# Shaping a minibinder for peroxisome biogenesis protein 22

Our target, peroxisome biogenesis protein 22 from a flowering plant: MADSLTAELVLLLKRVSTHLTVKISNLLMLLSNHKNAGSIGALAGFAIAIVFTWKFLRSPGGQQRRQPKRRGAASSSSDGTQLTPSEVASPYPLSPVNDSKGQDVVEELPAPVKLTLGQIVRKKLNGGRKMTCQLLGVIFEEKSPEELQEHATVRPLAAEVLMEISKSCDLYLMERIIDDKSGEIALSALEAAGLFTSGGLIKDKVLFCSTENGRSSFVRQLEPDWHVDTNIEIISQLARFIRYQLHISPAGPPHIASNVFGSTSLEHYFSLLDQC

Our starting design, a minibinder of 93 residues: NLLEAAVEVVDDLYDLFQEKEDKKYKKYLDAKLAGDKNAKFPKTEAASVKAVKLYIEFKKAVDEYDENPSEEKYDALVKSALTIIPMLFALLA

Backbone model:
């Protein structure tokens, strides 16, 4: 079943454990040379860690090797490079692309044929074929898991946009919930809003978890082209993995990375074209 | 230096912890996508939630130190790393 995978994980863990042992020994040596009055507590903590290191072999952790050079400062304040020349600060909540025009109220362009919502959505998706999207504060009016224990109210404009997205994207919805009843309430509200009738979204693609980290885990594993979320920390963690992200917030667009866009709502971003 | 060594250990342990947690969520995800109506999402242990919170706060503090270093921030980060390291080891066992 997974016996060969288990053996491979054990070999990888042994290799990583050797690296960790060297790094921990180096850390202990540096710590012992650091004449810090608080080091009694630090040494006690390391003694506990050493004891648990010997017990580590009872549990095959299984971890992919990571590059150790990543620093939060580099990822948190690095501009996305090319975006800065034309869109250093997204001007108003509807500035998702490099177009520098500011006004996003329905354009006065005298086009002979207006674009349909579906055409606008496909253009904004920019070739994306897979999307993950949070429920609370995006699809639902409710913004907290506690509210979801009692009711769920689908935002009609968000639902309309989501239906169009589902025609072009393999769509997954996800949320942190407190209890199983909240999941039933969420699914019932989505069904009542007609979101499962077009065939683009099915109940099996609505995922639940007990923590915010569970949501980010789903996203890392699904590897969507788009992720939509209200939690800036999740957006920040995912910025280096996900092709495009949309942060939903009443505040202005975040300046995390060139692939992170901001809007006050899903429909505001996906139902409006950039100004010319 | 001592802080750089500590950060490297914390980051490596956190990556191992994250992969272990991701395997729990992968099992649920695979069941849901196969159509299992009885699939149950994993309940996350309180210690795992605490570890994630402490790691995020630790990384924010590292960023702040890199922007504006001080001896107080340095000592606080080393102490924070020495708190997080045993916690991550316990979660990996």
């Amino acid at each position: 079943m997974a016996d060969s995978l288990t053996a491979e994980l054990v070999l990888l863990l042994k290799r990583v454990s050797t690296h960790l042992t060297v790094k921990i020994s180096n850390l202990l040596m540096l710590l012992s040379n650091h004449k810090n009055a608080g080091s009694i507590g630090a040494l006690a903590g390391f003694a506990i860690a050493i004891v648990f290191t010997w017990k580590f072999l009872r549990s095959p952790g299984g971890q992919q090797r990571r590059q150790p050079k990543r620093r939060g400062a580099a990822s948190s304040s690095s501009d996305g490079t090319q975006l800065t020349p034309s869109e250093v600060a997204s001007p108003y909540p509807l500035s998702p692309v490099n177009d520098s025009k500011g006004q996003d109220v329905v354009e006065e362009l005298p086009a002979p044929v207006k674009l349909t919502l579906g055409q606008i959505v496909r253009k904004k998706l920019n070739g994306g074929r897979k999307m993950t999207c949070q429920l609370l504060g995006v699809i639902f009016e409710e913004k907290s898991p506690e509210e979801l224990q009692e009711h769920a109210t689908v935002r009609p404009l968000a639902a309309e946009v989501l239906m169009e997205i589902s025609k072009s994207c393999d769509l997954y919805l996800m949320e942190r919930i407190i209890d199983d009843k909240s999941g039933e309430i969420a699914l019932s509200a989505l069904e009542a809003a007609g979101l499962f009738t077009s065939g683009g979204l099915i109940k099996d693609k609505v995922l639940f978890c007990s923590t915010e980290n569970g949501r980010s885990s789903f996203v890392r594993q699904l590897e969507p082209d788009w992720h939509v979320d209200t939690n800036i920390e999740i957006i920040s963690q995912l910025a280096r993995f996900i092709r495009y992200q949309l942060h939903i917030s009443p505040a202005g667009p975040p300046h995390i990375a060139s692939n992170v866009f901001g809007s006050t709502s899903l429909e505001h971003y996906f139902s409006l074209l950039d100004q010319c | 230096n001592l802080l750089e060594a500590a950060v490297e250990v914390v980051d490596d342990l956190y990556d191992l912890f994250q992969e272990k947690e991701d395997k729990k969520y992968k099992k649920y995800l695979d069941a849901k996508l196969a159509g299992d109506k009885n699939a149950k999402f994993p309940k996350t242990e309180a210690a795992s939630v605490k570890a994630v919170k402490l790691y995020i706060e630790f990384k924010k503090a590292v960023d702040e130190y890199d922007e504006n270093p001080s001896e107080e921030k340095y000592d606080a980060l080393v102490k924070s790393a020495l708190t997080i390291i045993p916690m991550l080891f316990a979660l990996l066992a």

Let's look at the site, which has two parts. One is a greasy helical patch around target L20, I24, L27, L31 and F46, met by the start of the binder's first helix and by its third. The other mixes polar and hydrophobic groups, chiefly target D204 to L222 with D180 nearby, and receives the rest of the first helix and the loop after it.

Every structure and every effect we discuss comes from computer prediction, with nothing measured in the lab. At each step, we mutate the best design so far and compare the two.

## The first helix and its neighbors

We begin with D to K at position 22 and L to F at position 82. Binder D22 forms a salt bridge with target R220 and hydrogen bonds with S217 and Q221, while binder L82 rests on target L31 and F46. The pair is predicted to impair binding severely, and no reliable pose emerges. A lysine facing an arginine suggests repulsion, but the bulkier phenylalanine could share the blame.

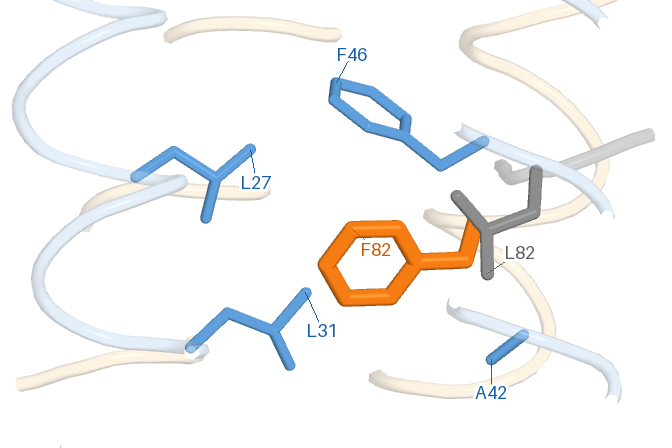
L to F at position 82 near target L27, L31 and F46, with the old side chain gray, the new one orange and target residues blue. These views use one predicted model apiece and draw its polar contacts as dashes; the discussion ignores those that don't recur across predictions.

Step two takes L to I at position 16 and E to D at position 67. Binder L16 grazes target V16 and L20, and binder E67 has no stable partner. Predicted binding is about the same, so we keep the starting design. The isoleucine only brushes target V16, and the pose shifts. These are conservative swaps at lightly engaged positions, which may explain the tolerance.

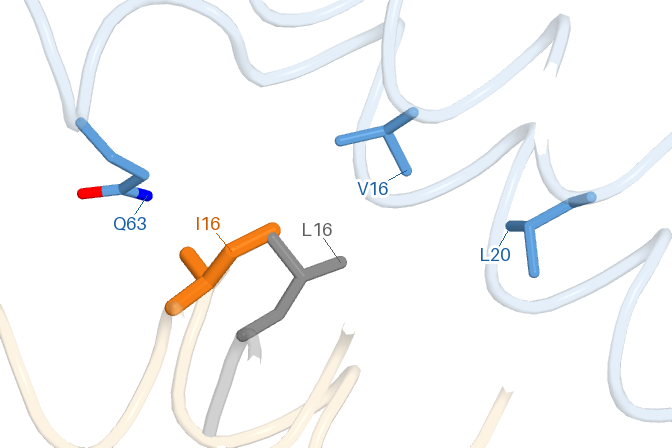
L to I at position 16, beside target V16, L20 and Q63.

Next come E to L at position 19 and L to Q at position 92. Binder E19 lies against target Q64, while binder L92 makes no lasting contact. This variant scores far below the start and cannot be placed with confidence. The old contacts do little to explain so large a drop.

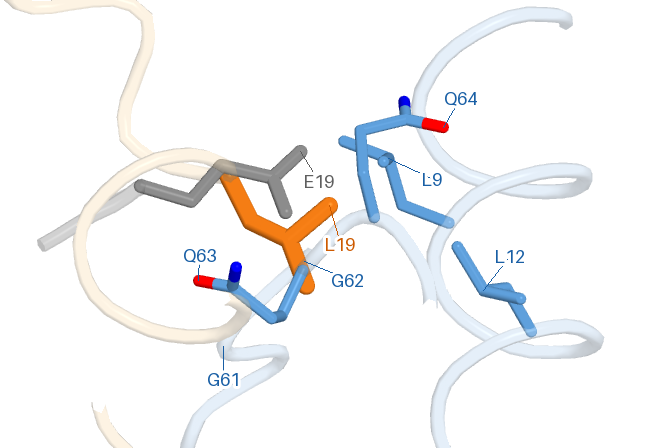
E to L at position 19, laid onto the earlier design's pose, near target L9, L12 and Q64.

In step four we have F to Q at position 41 and E to R at position 67. Binder F41, in the loop, nestles among target I177, F208, C209 and S210, whereas position 67 is off the interface. Predicted binding hardly changes. The glutamine keeps target C209 and S210 and hydrogen bonds to the S210 backbone. In the shifted pose, binder D15 also pairs with target R240, so polar gains may offset the lost packing.

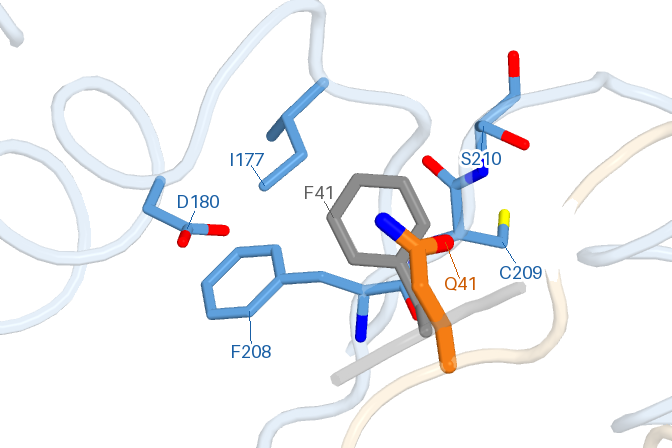
F to Q at position 41, among target I177, F208, C209 and S210.

Now consider V to F at position 9 and L to M at position 33. Binder V9 sits against target K23, I24 and L27, and binder L33 against target Y172. The variant scores level with the start. The pose moves, the phenylalanine meets target W54 instead, and the methionine touches target Y172 and K205. We seem to exchange one set of contacts for a comparable one.

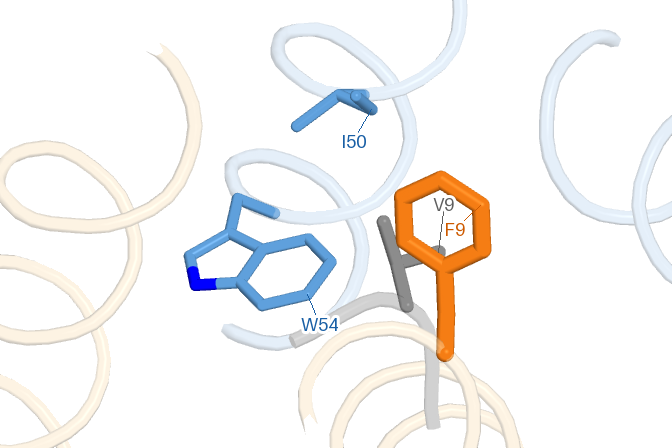
V to F at position 9, with the old binder laid onto the new pose, near target I50 and W54.

Step six pairs Y to T at position 28 with D to P at position 63. Binder Y28 covers target L207 and F218 and hydrogen bonds to the F208 backbone. Binder D63 has no regular contact. We get what is expected to be a much weaker binder. Threonine holds none of the tyrosine's contacts, probably because it is too short, and proline may also disrupt the second helix.

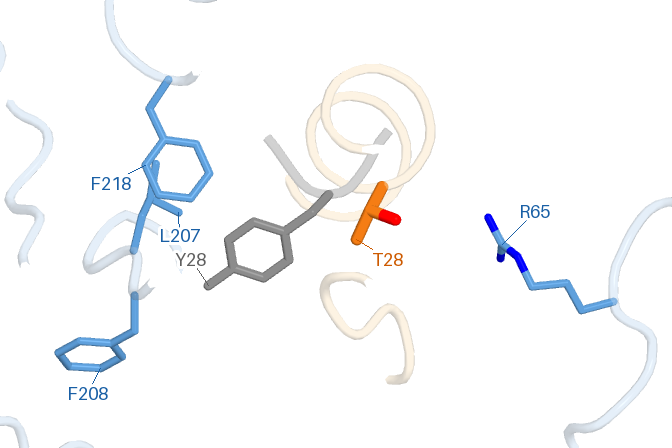
Y to T at position 28, beside target L207, F208 and F218.

Then we try E to Q at position 19 and I to V at position 85. Binder E19 touches target Q64, and binder I85 skims target L27 and F46. Predicted binding stays roughly where it is. The glutamine hydrogen bonds to target R65 and the valine settles on target F46, but binder L2 and V9 lose some packing as the pose shifts. The gains and losses plausibly cancel.

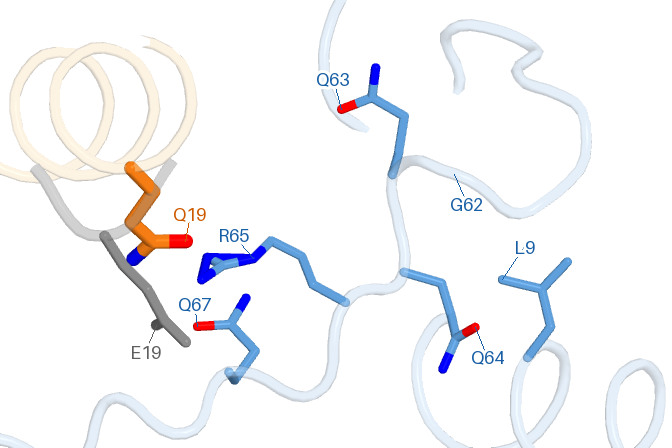
E to Q at position 19, near target Q63, Q64 and R65.

## Around the target's strand and the binder's loop

Step eight brings K to Y at position 23 and K to M at position 32. Binder K23 has no steady partner, while binder K32 lies along target D204 and L207 and hydrogen bonds to the V206 backbone. The mutations are predicted to diminish binding sharply, leaving the pose uncertain. Methionine lacks lysine's hydrogen-bonding tip, a possible cause, though we cannot exclude the new tyrosine.

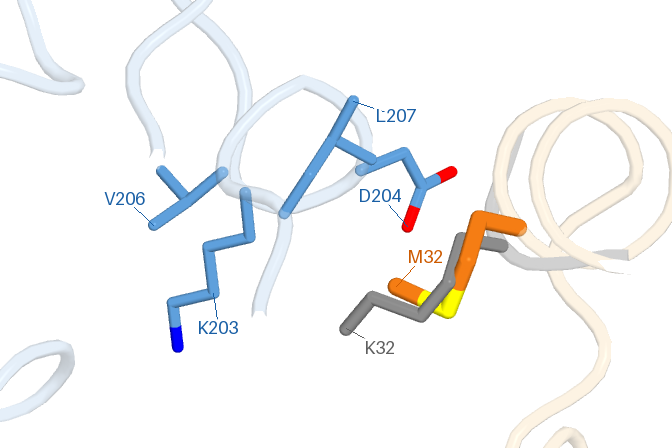
K to M at position 32, beside target D204, V206 and L207.

What about K to R at both positions 40 and 59? Binder K40 forms a salt bridge with target D180, and binder K59 just reaches target R71. The variant scores about even with the start, which remains our reference. Binder R40 keeps the bridge, while R59 finds no stable contact. Preserving the charges apparently preserves the balance, despite a shifted pose.

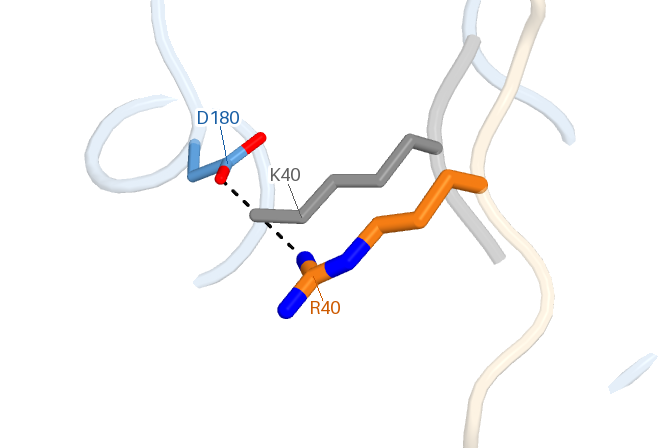
K to R at position 40, with target D180.

Step ten combines L to I at position 16 with Y to F at position 25. Binder L16 lightly touches target V16 and L20, and binder Y25 lies over target G214, S217 and F218. This pair is predicted to improve binding, and it becomes the best design so far.

The phenylalanine keeps the same partners, and the isoleucine sits more firmly on target V16. In the loop, binder P42 gains a backbone hydrogen bond with target S210 and packing against F218, and binder K43 now touches target S210. Removing the hydroxyl may let the loop settle closer. The isoleucine brings no predicted gain in step two, which hints at position 25, but neither mutation is tested alone.

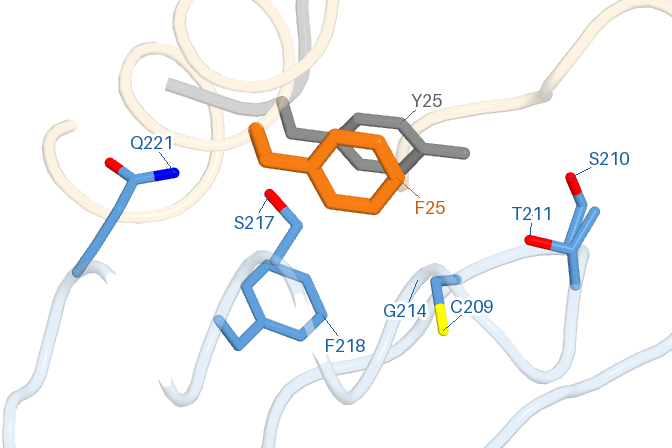
Y to F at position 25, near target S210, G214, S217 and F218.

On that background we make K to R at position 43 and L to I at position 82. Binder K43 leans on target S210, and binder L82 on target L31 and F46. Predicted binding is stronger, and we carry both mutations forward. The arginine forms a salt bridge with target D180, while the isoleucine only grazes the leucine's partners. The new charge pair is an appealing explanation, although this step cannot separate the two effects.

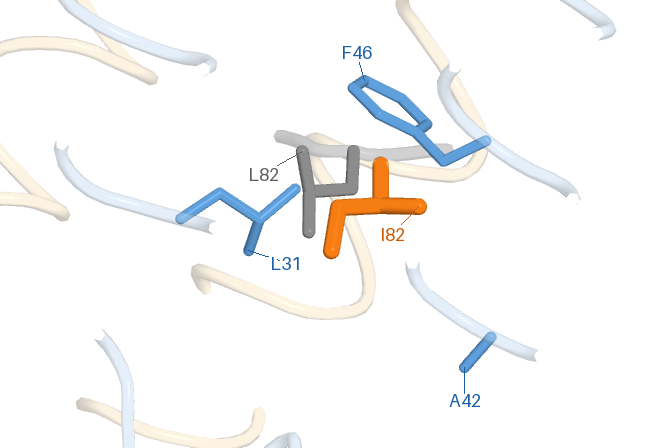
L to I at position 82, beside target L31, A42 and F46.

## Packing across the two patches

Step twelve is F to Q at position 25 with F to L at position 89. Binder F25 now contacts target C209, G214, S217 and F218, and binder F89 contacts target I24 and I50. The variant scores below the best design so far. The glutamine hydrogen bonds to the target G214 backbone but gives up C209, and the leucine loses steady contact altogether. Either ring may supply packing that its replacement cannot.

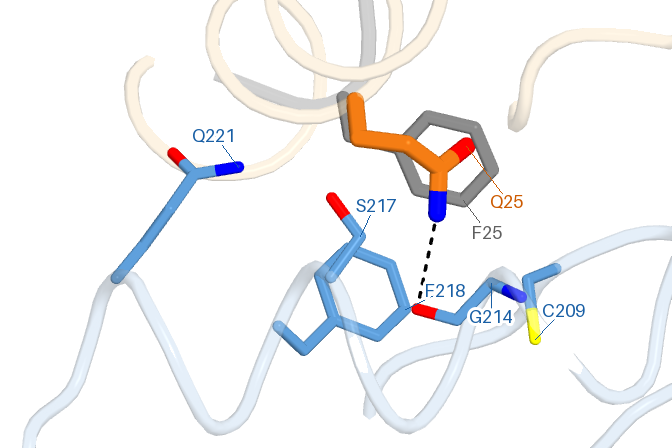
F to Q at position 25, among target C209, G214, S217 and F218.

We turn to A to Y at position 5 and L to W at position 33. Binder A5 tucks against target L27, and binder L33 against target Y172. Predicted binding is far weaker. The binder adopts a different pose, with the tyrosine on target N26 and L30 and the tryptophan on target R122. Presumably at least one of these large rings does not fit the original arrangement.

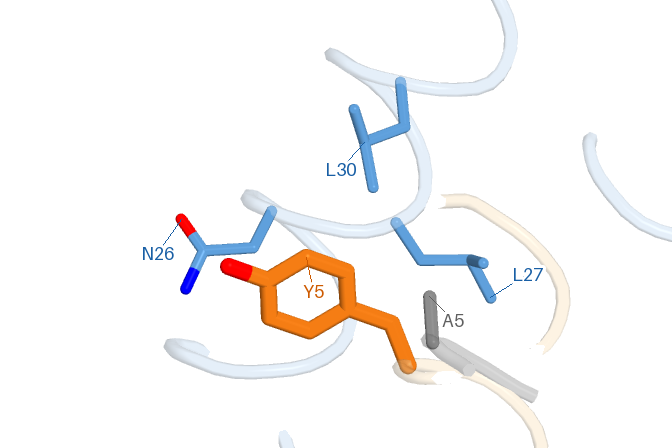
A to Y at position 5, with the old binder laid onto the new pose, near target N26, L27 and L30.

Step fourteen joins Q to P at position 18 with F to L at position 89. Binder Q18 rests against target R220, and binder F89 against target I24 and I50. Together they are predicted to impair binding greatly. The pose shifts, and neither new residue holds a contact. The drop exceeds that of step twelve, which shares the leucine, so proline may be distorting the first helix.

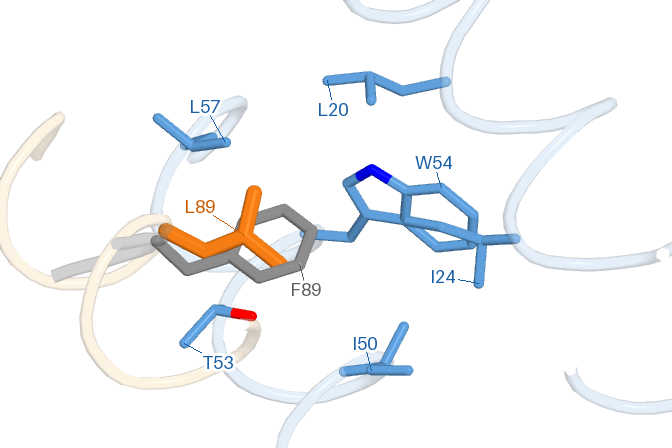
F to L at position 89, near target I24, I50, T53 and W54.

## The polar surface near target R220 and S210

Here we take Q to R at position 18 and E to N at position 19. Binder Q18 touches target R220, while binder E19 has no stable contact in this design. The result is expected to be a weaker binder. The arginine hydrogen bonds to target S216, S217 and Q237, yet sits close to the positive R220, which the asparagine merely brushes. Binder D22 and K26 also lose their hydrogen bonds to target Q221. Repulsion and those losses may outweigh the new bonds.

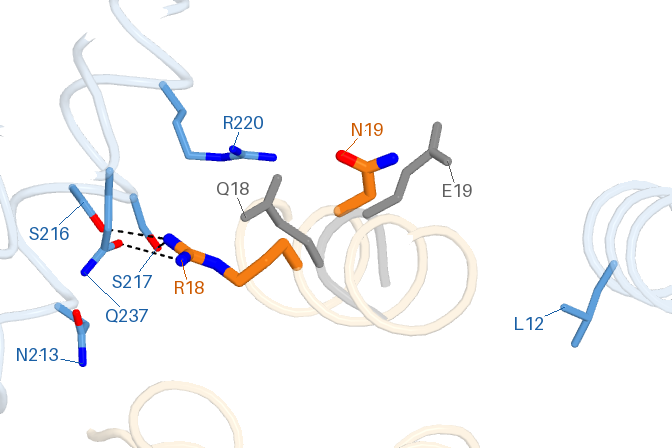
Q to R at position 18 and E to N at position 19, near target S216, S217, R220 and Q237.

Step sixteen makes P to I at position 42 and D to Y at position 75. Binder P42 shares a backbone hydrogen bond with target S210 and presses on F218, while binder D75 has no consistent partner. The pair is predicted to diminish binding. The isoleucine still bonds to target S210 but leaves F218, and the tyrosine finds no steady contact. Binder R43 also loses its salt bridge with target D180, suggesting that proline helps hold the loop in shape.

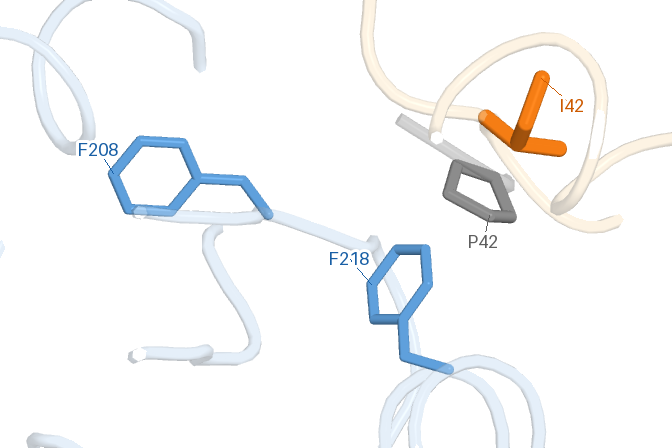
P to I at position 42, beside target F208 and F218.

Now take T to D at position 44 and I to V at position 82. Binder T44 bonds through its backbone to target S210 and touches T211, and binder I82 skims target L31 and F46. This variant scores far below the best design so far. The aspartate keeps both contacts and adds a hydrogen bond to target T211, while the valine reaches only L31. These local changes hardly explain the drop. The shifted pose may matter more, since binder F25 loses target C209 and binder P42 loses target F218.

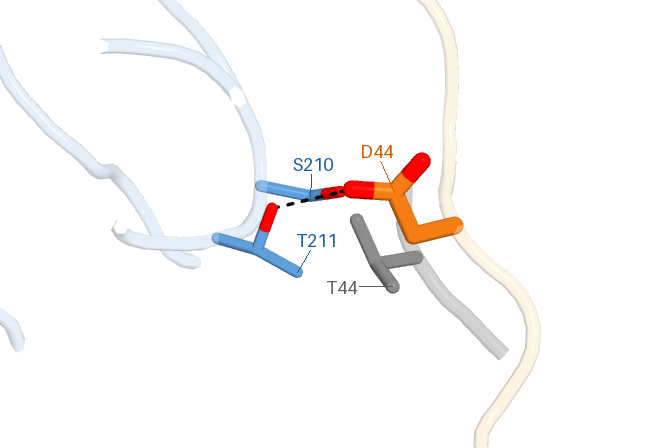
T to D at position 44, beside target S210 and T211.

## The whole interface

Our best design overall comes from step eleven. It carries L to I at position 16, Y to F at position 25, K to R at position 43 and L to I at position 82. Its predicted binding is far stronger than the starting design's, and its interface is modelled with confidence.

Its sequence: NLLEAAVEVVDDLYDIFQEKEDKKFKKYLDAKLAGDKNAKFPRTEAASVKAVKLYIEFKKAVDEYDENPSEEKYDALVKSAITIIPMLFALLA

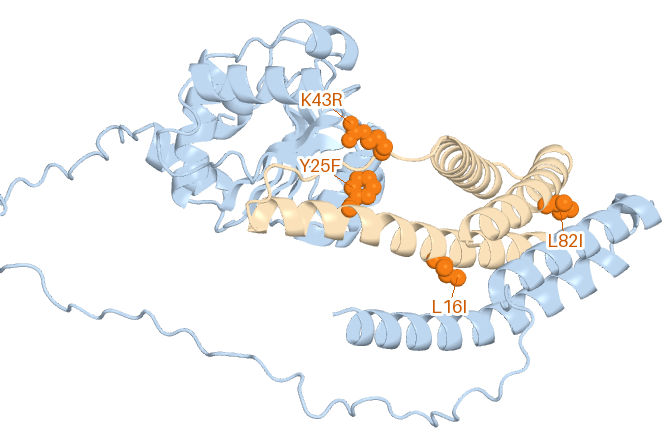
The whole final complex, with the target pale blue, the binder pale orange and the side chains that differ from the start as orange spheres.

So what does this target want? Our mutations come in pairs, so each preference is an inference. On the helical patch, the predictions favor hydrophobic side chains: binder L2, A5, V9 and L13 along the first helix, and F89 against target I24 and I50. Isoleucine suits binder positions 16 and 82, although its contacts there are modest.

On the other patch, they favor rings at binder positions 25 and 28 around target F218, an acid at 22 facing target R220, and a lysine at 32 reaching the target's backbone. In the binder's loop, they favor proline at 42 and threonine at 44 along target S210, with arginine at 43 paired with target D180. Position 41 tolerates glutamine, at least in the starting design.

The predictions argue against positive charge beside target R220, proline within the binder's helices, large rings at positions 5 and 33 together, and giving up the rings at 25, 28 or 89. They also caution us that a new hydrogen bond can accompany weaker predicted binding when established contacts slip elsewhere.